# A two-helix minibinder on a YbhB/YbcL-family protein

## The target and its site

The target is a YbhB/YbcL family Raf kinase inhibitor-like protein from Candidatus Lokiarchaeota archaeon. The sequence used may be one domain of it.

Target sequence: MILKSDDFNNNEPLDKKFTCDGEDFSPHLRWSNPPEGTKSFALTFSRVDPEQGEINHWNVYNIPAELNEIEQDGVIPGIQVRNDFYTLNYEGPNATGGVQKYIFRIYALDVEKLEGLNDKNFRRIINVHTIERAQLIAFYERKTKPKPLASCSGSCSGNPLDFEQ

The binder is a 63-residue minibinder in which a loop joins two helices.

Starting design: QERPTPAEYRAIYRYVFQELLAENGGRHPTDGLDRDAFGARLEARTAEWVAEFLRRLRELEAQ

Here is the predicted structure of the unmutated complex.
């Protein structure tokens, strides 16, 4: 099984539009050559953290077996599970401190439908049902701090909504 | 037309998350109780910043 994107190649930098420094769009993803017996897919996006292992940015399951593609910023064809930022949606690269490594993974599952997955049980249940997985690696380095909501500050000199000072 | 807009809310939310993460030594909570406590702080502080955002917006509109 192979995972690719029309928006970037494996081991390449991710464009700013797919990150918190831009529009935070989920990138285009396409997978191919699923193993025999595949009945659904799961999808994850995570950052490699040397101390905590992986920080979850996106968790999706119950993707229909007939699908092999998700469009850039498209409708997500599955159930999204709360990530490590306490949201249900794709959270793009946001880590500071130099070049960071992020991994998209696609999982071919031996069941058509799962119920009751949450952030506590997602990895365990997906792993039990995984026939095969594939990955696509991205890098991103944040070079600019997020700008405050300048229109909300009313031109105060101290940047009263500069949450990063 | 409702304020904050989804984009404005996300900007506030993400800022508050990063502030809490820094207060937690740059570490995501891993224990179930610590995860729940972190989530509660995130919700409460986000609501405080949304209230301040709305207060400032009202002041700007009154000018």
């Amino acid at each position: 099984m192979i995972l690719k994107s029309d928006d970037f190649n494996n081991n390449e930098p991710l464009d700013k539009k797919f990150t918190c420094d831009g529009e935070d769009f989920s990138p285009h993803l396409r997978w191919s050559n699923p193993p025999e017996g595949t009945k659904s897919f799961a999808l994850t996006f995570s950052r490699v953290d040397p101390e905590q292992g992986e920080i979850n940015h996106w968790n999706v399951y119950n993707i229909p077996a007939e699908l092999n593609e998700i469009e850039q910023d498209g409708v997500i064809p599955g159930i999204q599970v709360r990530n490590d930022f306490y949201t249900l949606n794709y959270e793009g690269p946001n880590a500071t401190g130099g070049v960071q490594k992020y991994i998209f993974r696609i999982y071919a599952l031996d069941v058509e439908k799962l119920e009751g997955l949450n952030d506590k049980n997602f990895r365990r249940i997906i792993n039990v049902h995984t026939i095969e997985r594939a990955q696509l690696i991205a890098f991103y380095e944040r070079k600019t701090k997020p700008k405050p909501l300048a229109s909300c500050s009313g031109s105060c000199s101290g940047n009263p909504l500069d949450f990063e000072q | 037309q409702e304020r904050p807009t989804p984009a404005e809310y996300r900007a506030i939310y993400r800022y508050v998350f990063q502030e809490l993460l820094a207060e937690n030594g740059g570490r995501h909570p891993t224990d179930g109780l610590d995860r729940d406590a972190f989530g509660a702080r995130l919700e409460a502080r986000t609501a405080e910043w949304v209230a301040e955002f709305l207060r400032r917006l009202r002041e700007l509109e009154a000018q």

The site on the target was made mostly of loops. Acidic residues (Asp24, Glu51, Asp84, Glu91, Asp119) lay around an aromatic patch at Phe85 and Tyr86, and a separate stretch from Cys152 to Phe163 offered Pro160, Leu161 and Phe163. Structures and outcomes alike were computed by a prediction model, and none has been tested by experiment.

Each variant was compared with the template, the best design so far, and replaced it only if predicted to be better.

## Helix 1 and the Phe85–Thr87 loop

The variant with mutations Y13N and Y15T was predicted to bind far more weakly. In the template, the side chain of Tyr13 hydrogen-bonded to the target backbone at Phe85 and Tyr86 and lay against Thr87, while Tyr15 had no steady contact. The model found no dependable placement for the variant, so its new contacts cannot be read. Asn13 is smaller and has no aromatic ring, which may have mattered.

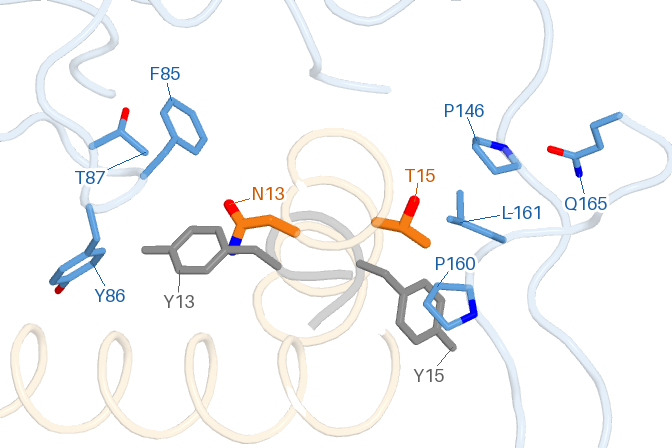
Y13N and Y15T near target residues Phe85, Tyr86, Thr87 and Pro160, with old side chains gray, new ones orange and the target blue. The close-ups each come from a single predicted structure, whose polar contacts are dashed; a bond that most other predictions lack is treated as absent in the text.

Mutations Y15L and G39F came next, on the unchanged template, and the predicted effect was strongly negative. Tyr15 had no lasting partner, and Gly39, on helix 2, only grazed the target's Tyr86. With the variant's position unresolved, the contacts do not explain the loss. Phe39 may simply have been too bulky for a spot that held glycine.

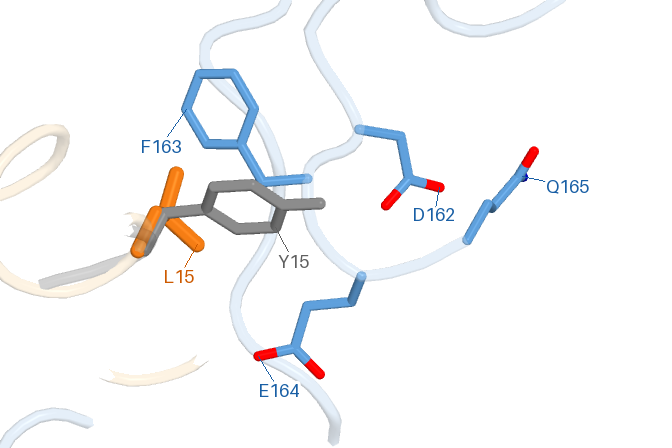
Y15L, laid onto the template's pose, near target residues Asp162, Phe163, Glu164 and Gln165.

F17S and R56F were then tested together, and the modelled interaction got much weaker. Phe17 had lain on the target's Phe85 and Tyr86, while Arg56, far along helix 2, had rested on Leu161. No reliable pose emerged. Ser17 is small and polar, so it probably offered little to two aromatic residues, though the pair does not show which mutation did the harm.

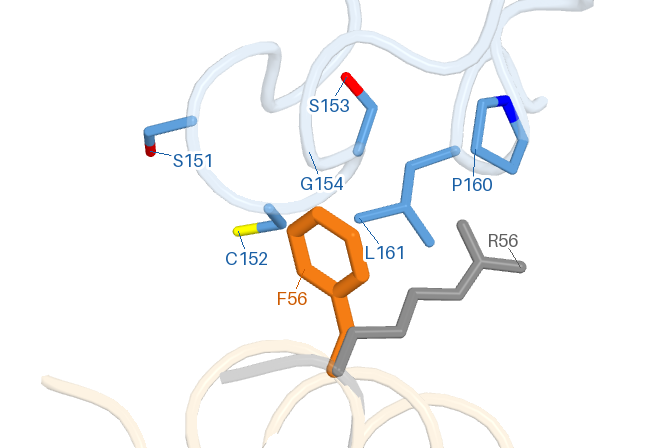
R56F, laid onto the template's pose, near target residues Ser153, Pro160 and Leu161.

The variant carrying F17W and R27Y was expected to have greatly reduced affinity. Trp17 kept an aromatic group at the Phe85–Tyr86 patch but was larger than Phe. In the loop, Arg27 had formed a salt bridge with Glu51 and covered Gln52, and an uncharged Tyr cannot replace that salt bridge. This is a likely contribution only, since the model was again unsure where the binder sat.

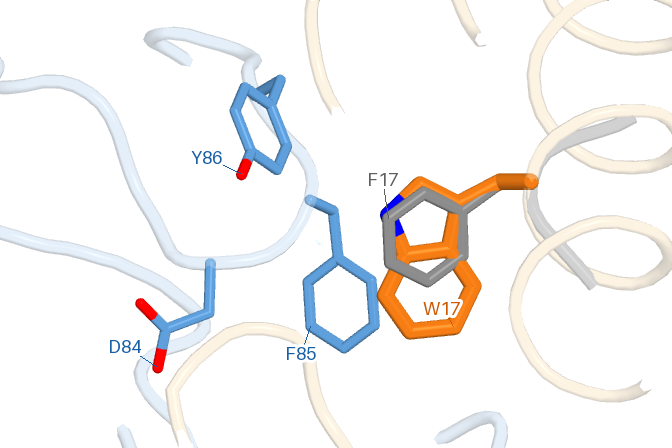
F17W, laid onto the template's pose, near target residues Asp84, Phe85 and Tyr86.

## Helix 2 and the connecting loop

L42F and R56K together were predicted to impair binding severely. Leu42 had sat against the target's Tyr86, and Arg56 against Leu161. Lys56 kept the positive charge and Phe42 stayed hydrophobic, yet the complex could not be placed with confidence. The extra bulk of Phe42 is one possible cause.

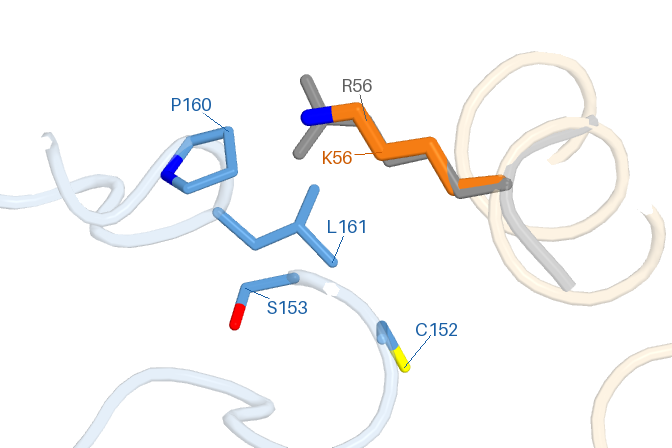
R56K, laid onto the template's pose, near target residues Cys152, Ser153, Pro160 and Leu161.

For H28Y with R56N, the predicted effect was also strongly negative. The backbone of His28, in the loop, hydrogen-bonded to Gln52, while the residue's side chain nestled between Ile55 and Phe85. Tyr28 is larger and may have crowded that spot, but Asn56 changed at the same time, and the binder had no trustworthy position from which to judge.

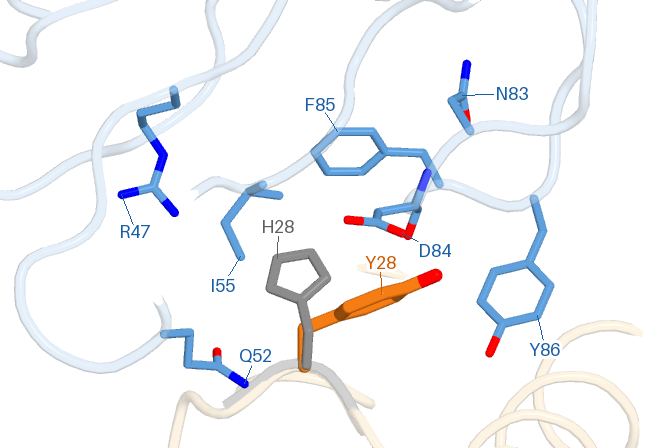
H28Y, laid onto the template's pose, near target residues Gln52, Ile55, Asp84 and Phe85.

A variant with H28F and L60A was modelled as a much weaker binder. Leu60, near the end of helix 2, had no steady contact in the template, so its trimming has no obvious link to the result. Phe28, like Tyr28, was larger than His and may have fitted poorly beside Ile55 and Phe85. The model did not settle on a pose here either.

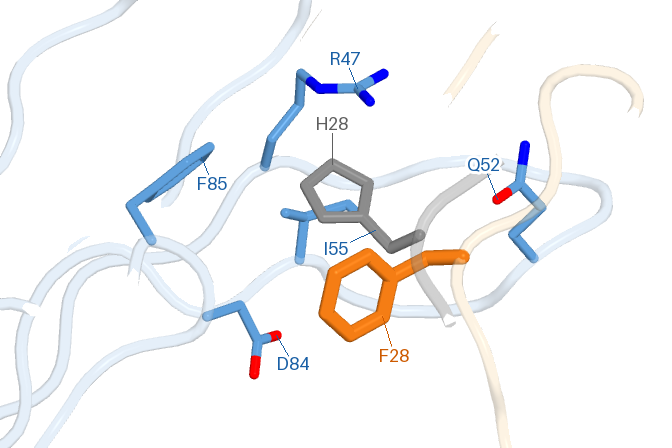
H28F near target residues Gln52, Ile55, Asp84 and Phe85.

## The arginines facing the acidic residues

R14Y and F17Y, neighbours on the target-facing side of helix 1, were expected to reduce affinity sharply. Arg14 had formed salt bridges with Asp24 and Glu91, which Tyr14 cannot do for lack of charge. Tyr17 kept the ring that Phe17 had laid on Phe85 and Tyr86 but added a polar hydroxyl. With no dependable pose, the shares of the two mutations stay unknown.

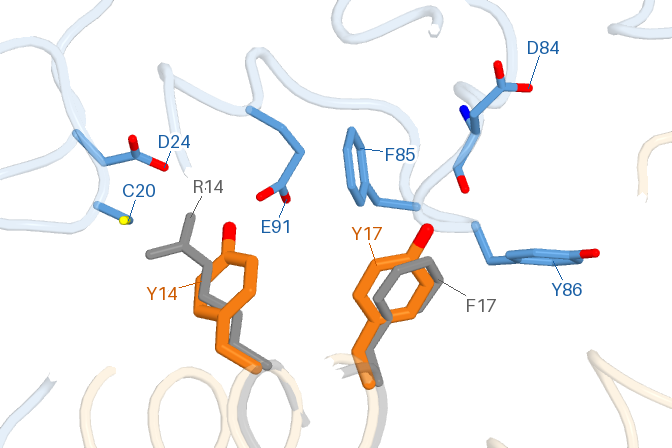
R14Y and F17Y, laid onto the template's pose, near target residues Asp24, Phe85, Tyr86 and Glu91.

With Y13M and R35L, the predicted interaction collapsed. Arg35 of helix 2 had made salt bridges with Asp84 and Asp119, despite the like charge of Arg82 nearby, and its backbone had hydrogen-bonded to Tyr86. Leu35 gave up the charge, and Met13 gave up both the ring and the hydroxyl of Tyr13. Loss of charge beside two acidic residues is a reasonable suspect, but the arrangement was unresolved.

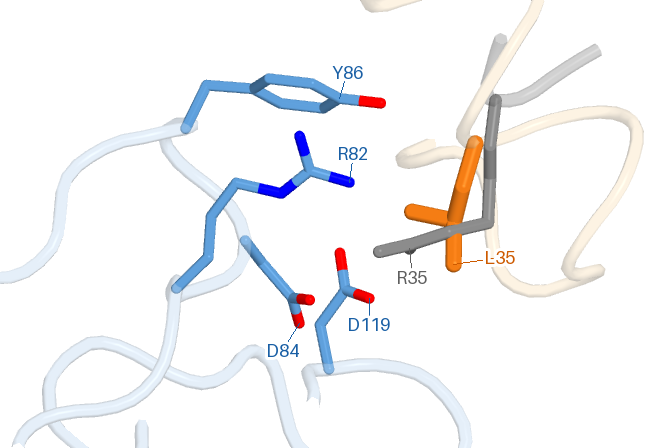
R35L near target residues Arg82, Asp84, Tyr86 and Asp119.

R14M plus F53L was predicted to impair binding, plainly but less drastically, and this time the pose could be read. Met14 lost both salt bridges and only brushed Phe85, Thr87 and Glu91. Arg10 took over the pairing with Asp24 and Glu91, the side chain of His28 gained a hydrogen bond to the backbone of Asp84, and Leu53 touched Leu161 and Phe163. These gains did not make up the difference, perhaps because one positive charge was missing from an acidic area.

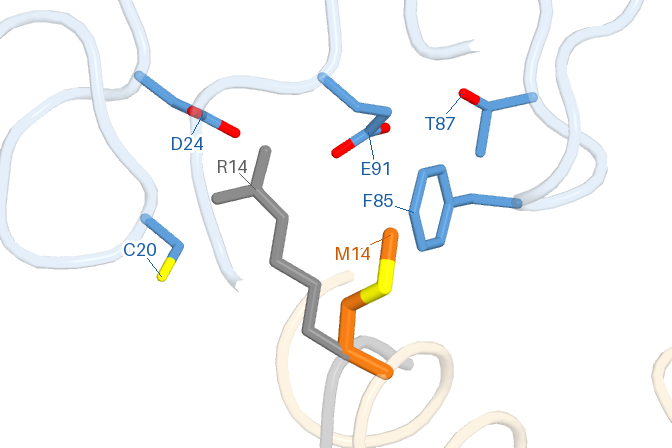
R14M near target residues Asp24, Phe85, Thr87 and Glu91.

## The middle of helix 1 and the Gly158–Phe163 stretch

Q18M and E19Q were tested together, and the modelled interaction got stronger. Neither position had a steady contact before or after. Elsewhere, the side chain of His28 gained a hydrogen bond to the backbone of Asp84, while Tyr13 lost its bond to the backbone of Phe85. The contacts do not account for the gain. Both mutations were carried forward in the new template.

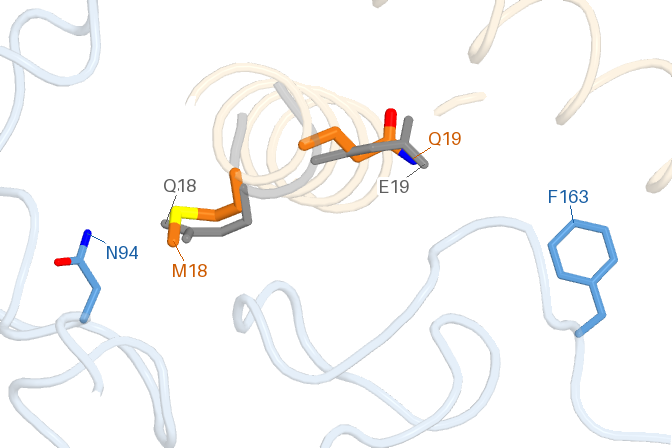
Q18M and E19Q near target residues Asn94 and Phe163.

On that template, Y15P with L57V was predicted to weaken binding. Tyr15 now lay on Gly158, Asn159 and Pro160, and Leu57 on Phe163; both contacts vanished. Trp49 also lost its hold on Asn159 and Leu161, and Leu60 its touch on Phe163, although Tyr13 regained its bond to the backbone of Phe85. Both new side chains are smaller, which probably left this stretch less well covered.

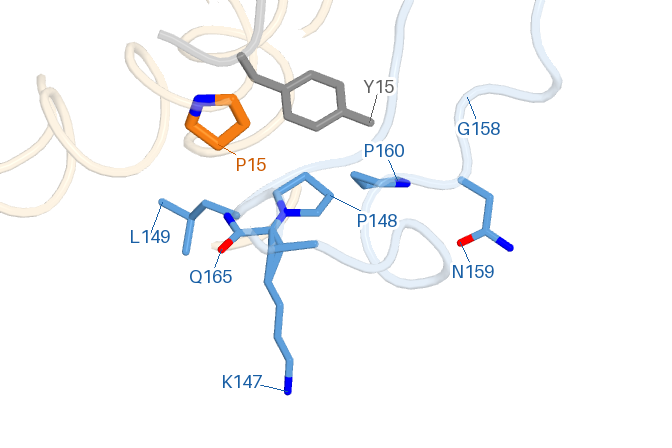
Y15P near target residues Gly158, Asn159 and Pro160.

The predicted effect of Y15F and R56H was negative as well. Phe15 kept all of Tyr15's contacts and lacked only the hydroxyl. Arg56 had hydrogen-bonded through its side chain to the backbone of Leu161 while covering Leu161 and Phe163; His56 kept only Phe163. The shorter reach of His56 may explain part of the drop, but the pair does not separate the two effects.

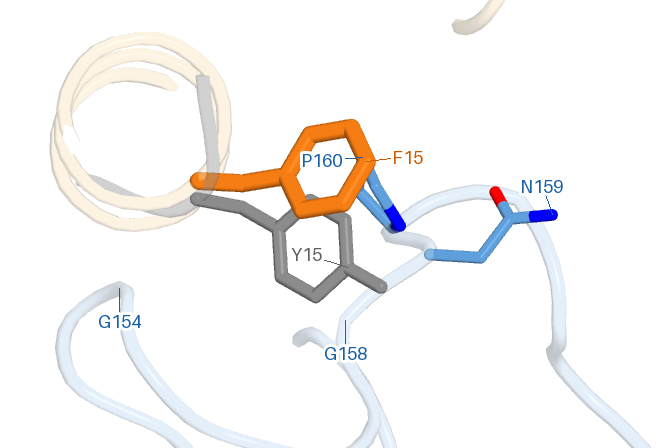
Y15F near target residues Gly154, Gly158, Asn159 and Pro160.

Y13V and L60Q came next, and affinity was expected to fall heavily. Tyr13 had bonded to the backbone of Tyr86 and rested on Tyr86 and Thr87, while Leu60 had covered Phe163. Val13 has neither ring nor hydroxyl, and Gln60 puts a polar group beside an aromatic one. Either could have hurt, but the model gave no reliable pose to decide between them.

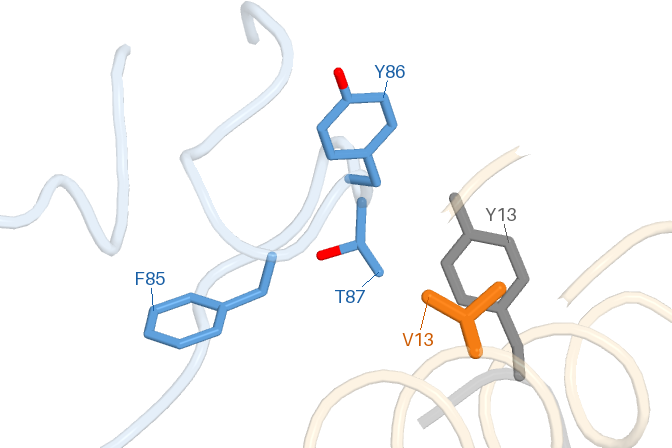
Y13V near target residues Phe85, Tyr86 and Thr87.

## Around Tyr86 and Lys120

D36F and G39V, both on helix 2, were predicted to weaken the interaction greatly. Asp36 had formed a salt bridge with Lys120, which the uncharged Phe36 could not keep. Val39 gained contact with Tyr86, but Arg35 next door lost its salt bridge with Asp84 and its backbone hydrogen bond to Tyr86. Tyr13's bond moved from the backbone of Tyr86 to that of Phe85. Lost charge pairing is the likeliest reason.

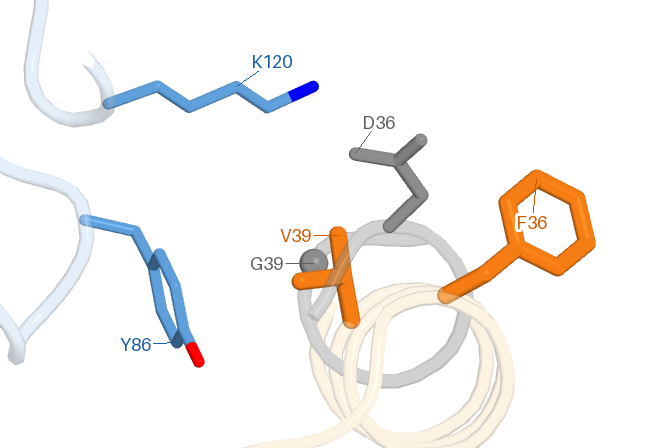
D36F and G39V near target residues Tyr86 and Lys120.

A11S and Y13H, both on helix 1, were predicted to improve binding. Ser11 made only light contact with Ser157 and Pro160, much as Ala11 had with Leu149 and Pro160. His13 stayed against Tyr86 but lost the hydrogen bond to its backbone and the contact with Thr87. On contacts alone this looks like a loss, so the gain is unexplained. Both mutations were kept.

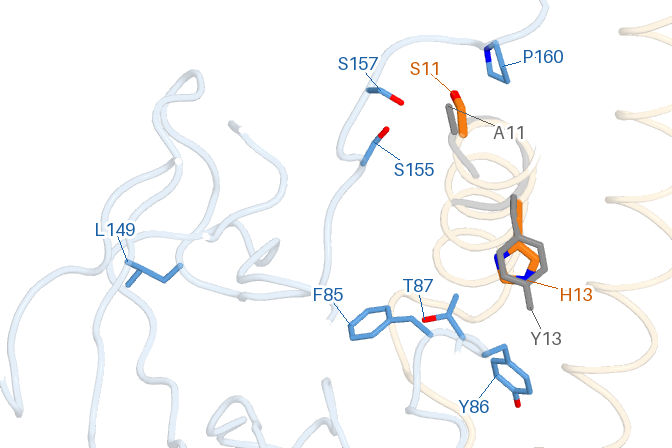
A11S and Y13H near target residues Phe85, Tyr86, Thr87, Ser157 and Pro160.

## The final design

The best design carried A11S, Y13H, Q18M and E19Q, and was predicted to bind far better than the starting design.

Final design: QERPTPAEYRSIHRYVFMQLLAENGGRHPTDGLDRDAFGARLEARTAEWVAEFLRRLRELEAQ

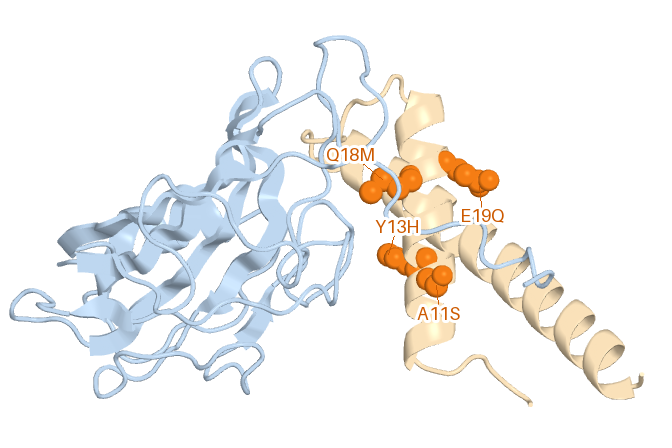
The whole final complex, with the target pale blue, the binder pale orange and the side chains that differ from the start as orange spheres.

## What this target wants from a binder

The predictions favor positive charge facing the acidic residues: Arg14 toward Asp24 and Glu91, Arg27 toward Glu51, and Arg35 toward Asp84 and Asp119. Asp36 suits Lys120 in the same way. Every variant that removed one of these charges was predicted to be worse, though always alongside a second mutation.

At the Phe85–Tyr86 patch, Phe17 was favored over Ser, Trp and Tyr, and Leu42 over Phe. Position 13 seems to want an aromatic side chain: His did well in its pair, whereas Asn, Met and Val did not. His28 was preferred to the larger Tyr and Phe, and Gly39 to Phe and Val.

Along Gly158–Phe163, the predictions favor Tyr15, Leu57 and Leu60 for cover, and Arg56, which outdid Phe, Lys, Asn and His. Met18 and Gln19 came as a pair, so their separate worth is unknown. What to avoid, on this evidence, is giving up a paired charge, shrinking the side chains over Pro160 and Phe163, or adding bulk near Tyr86. Nearly all of this rests on paired mutations, so single mutations would be the clearest next check.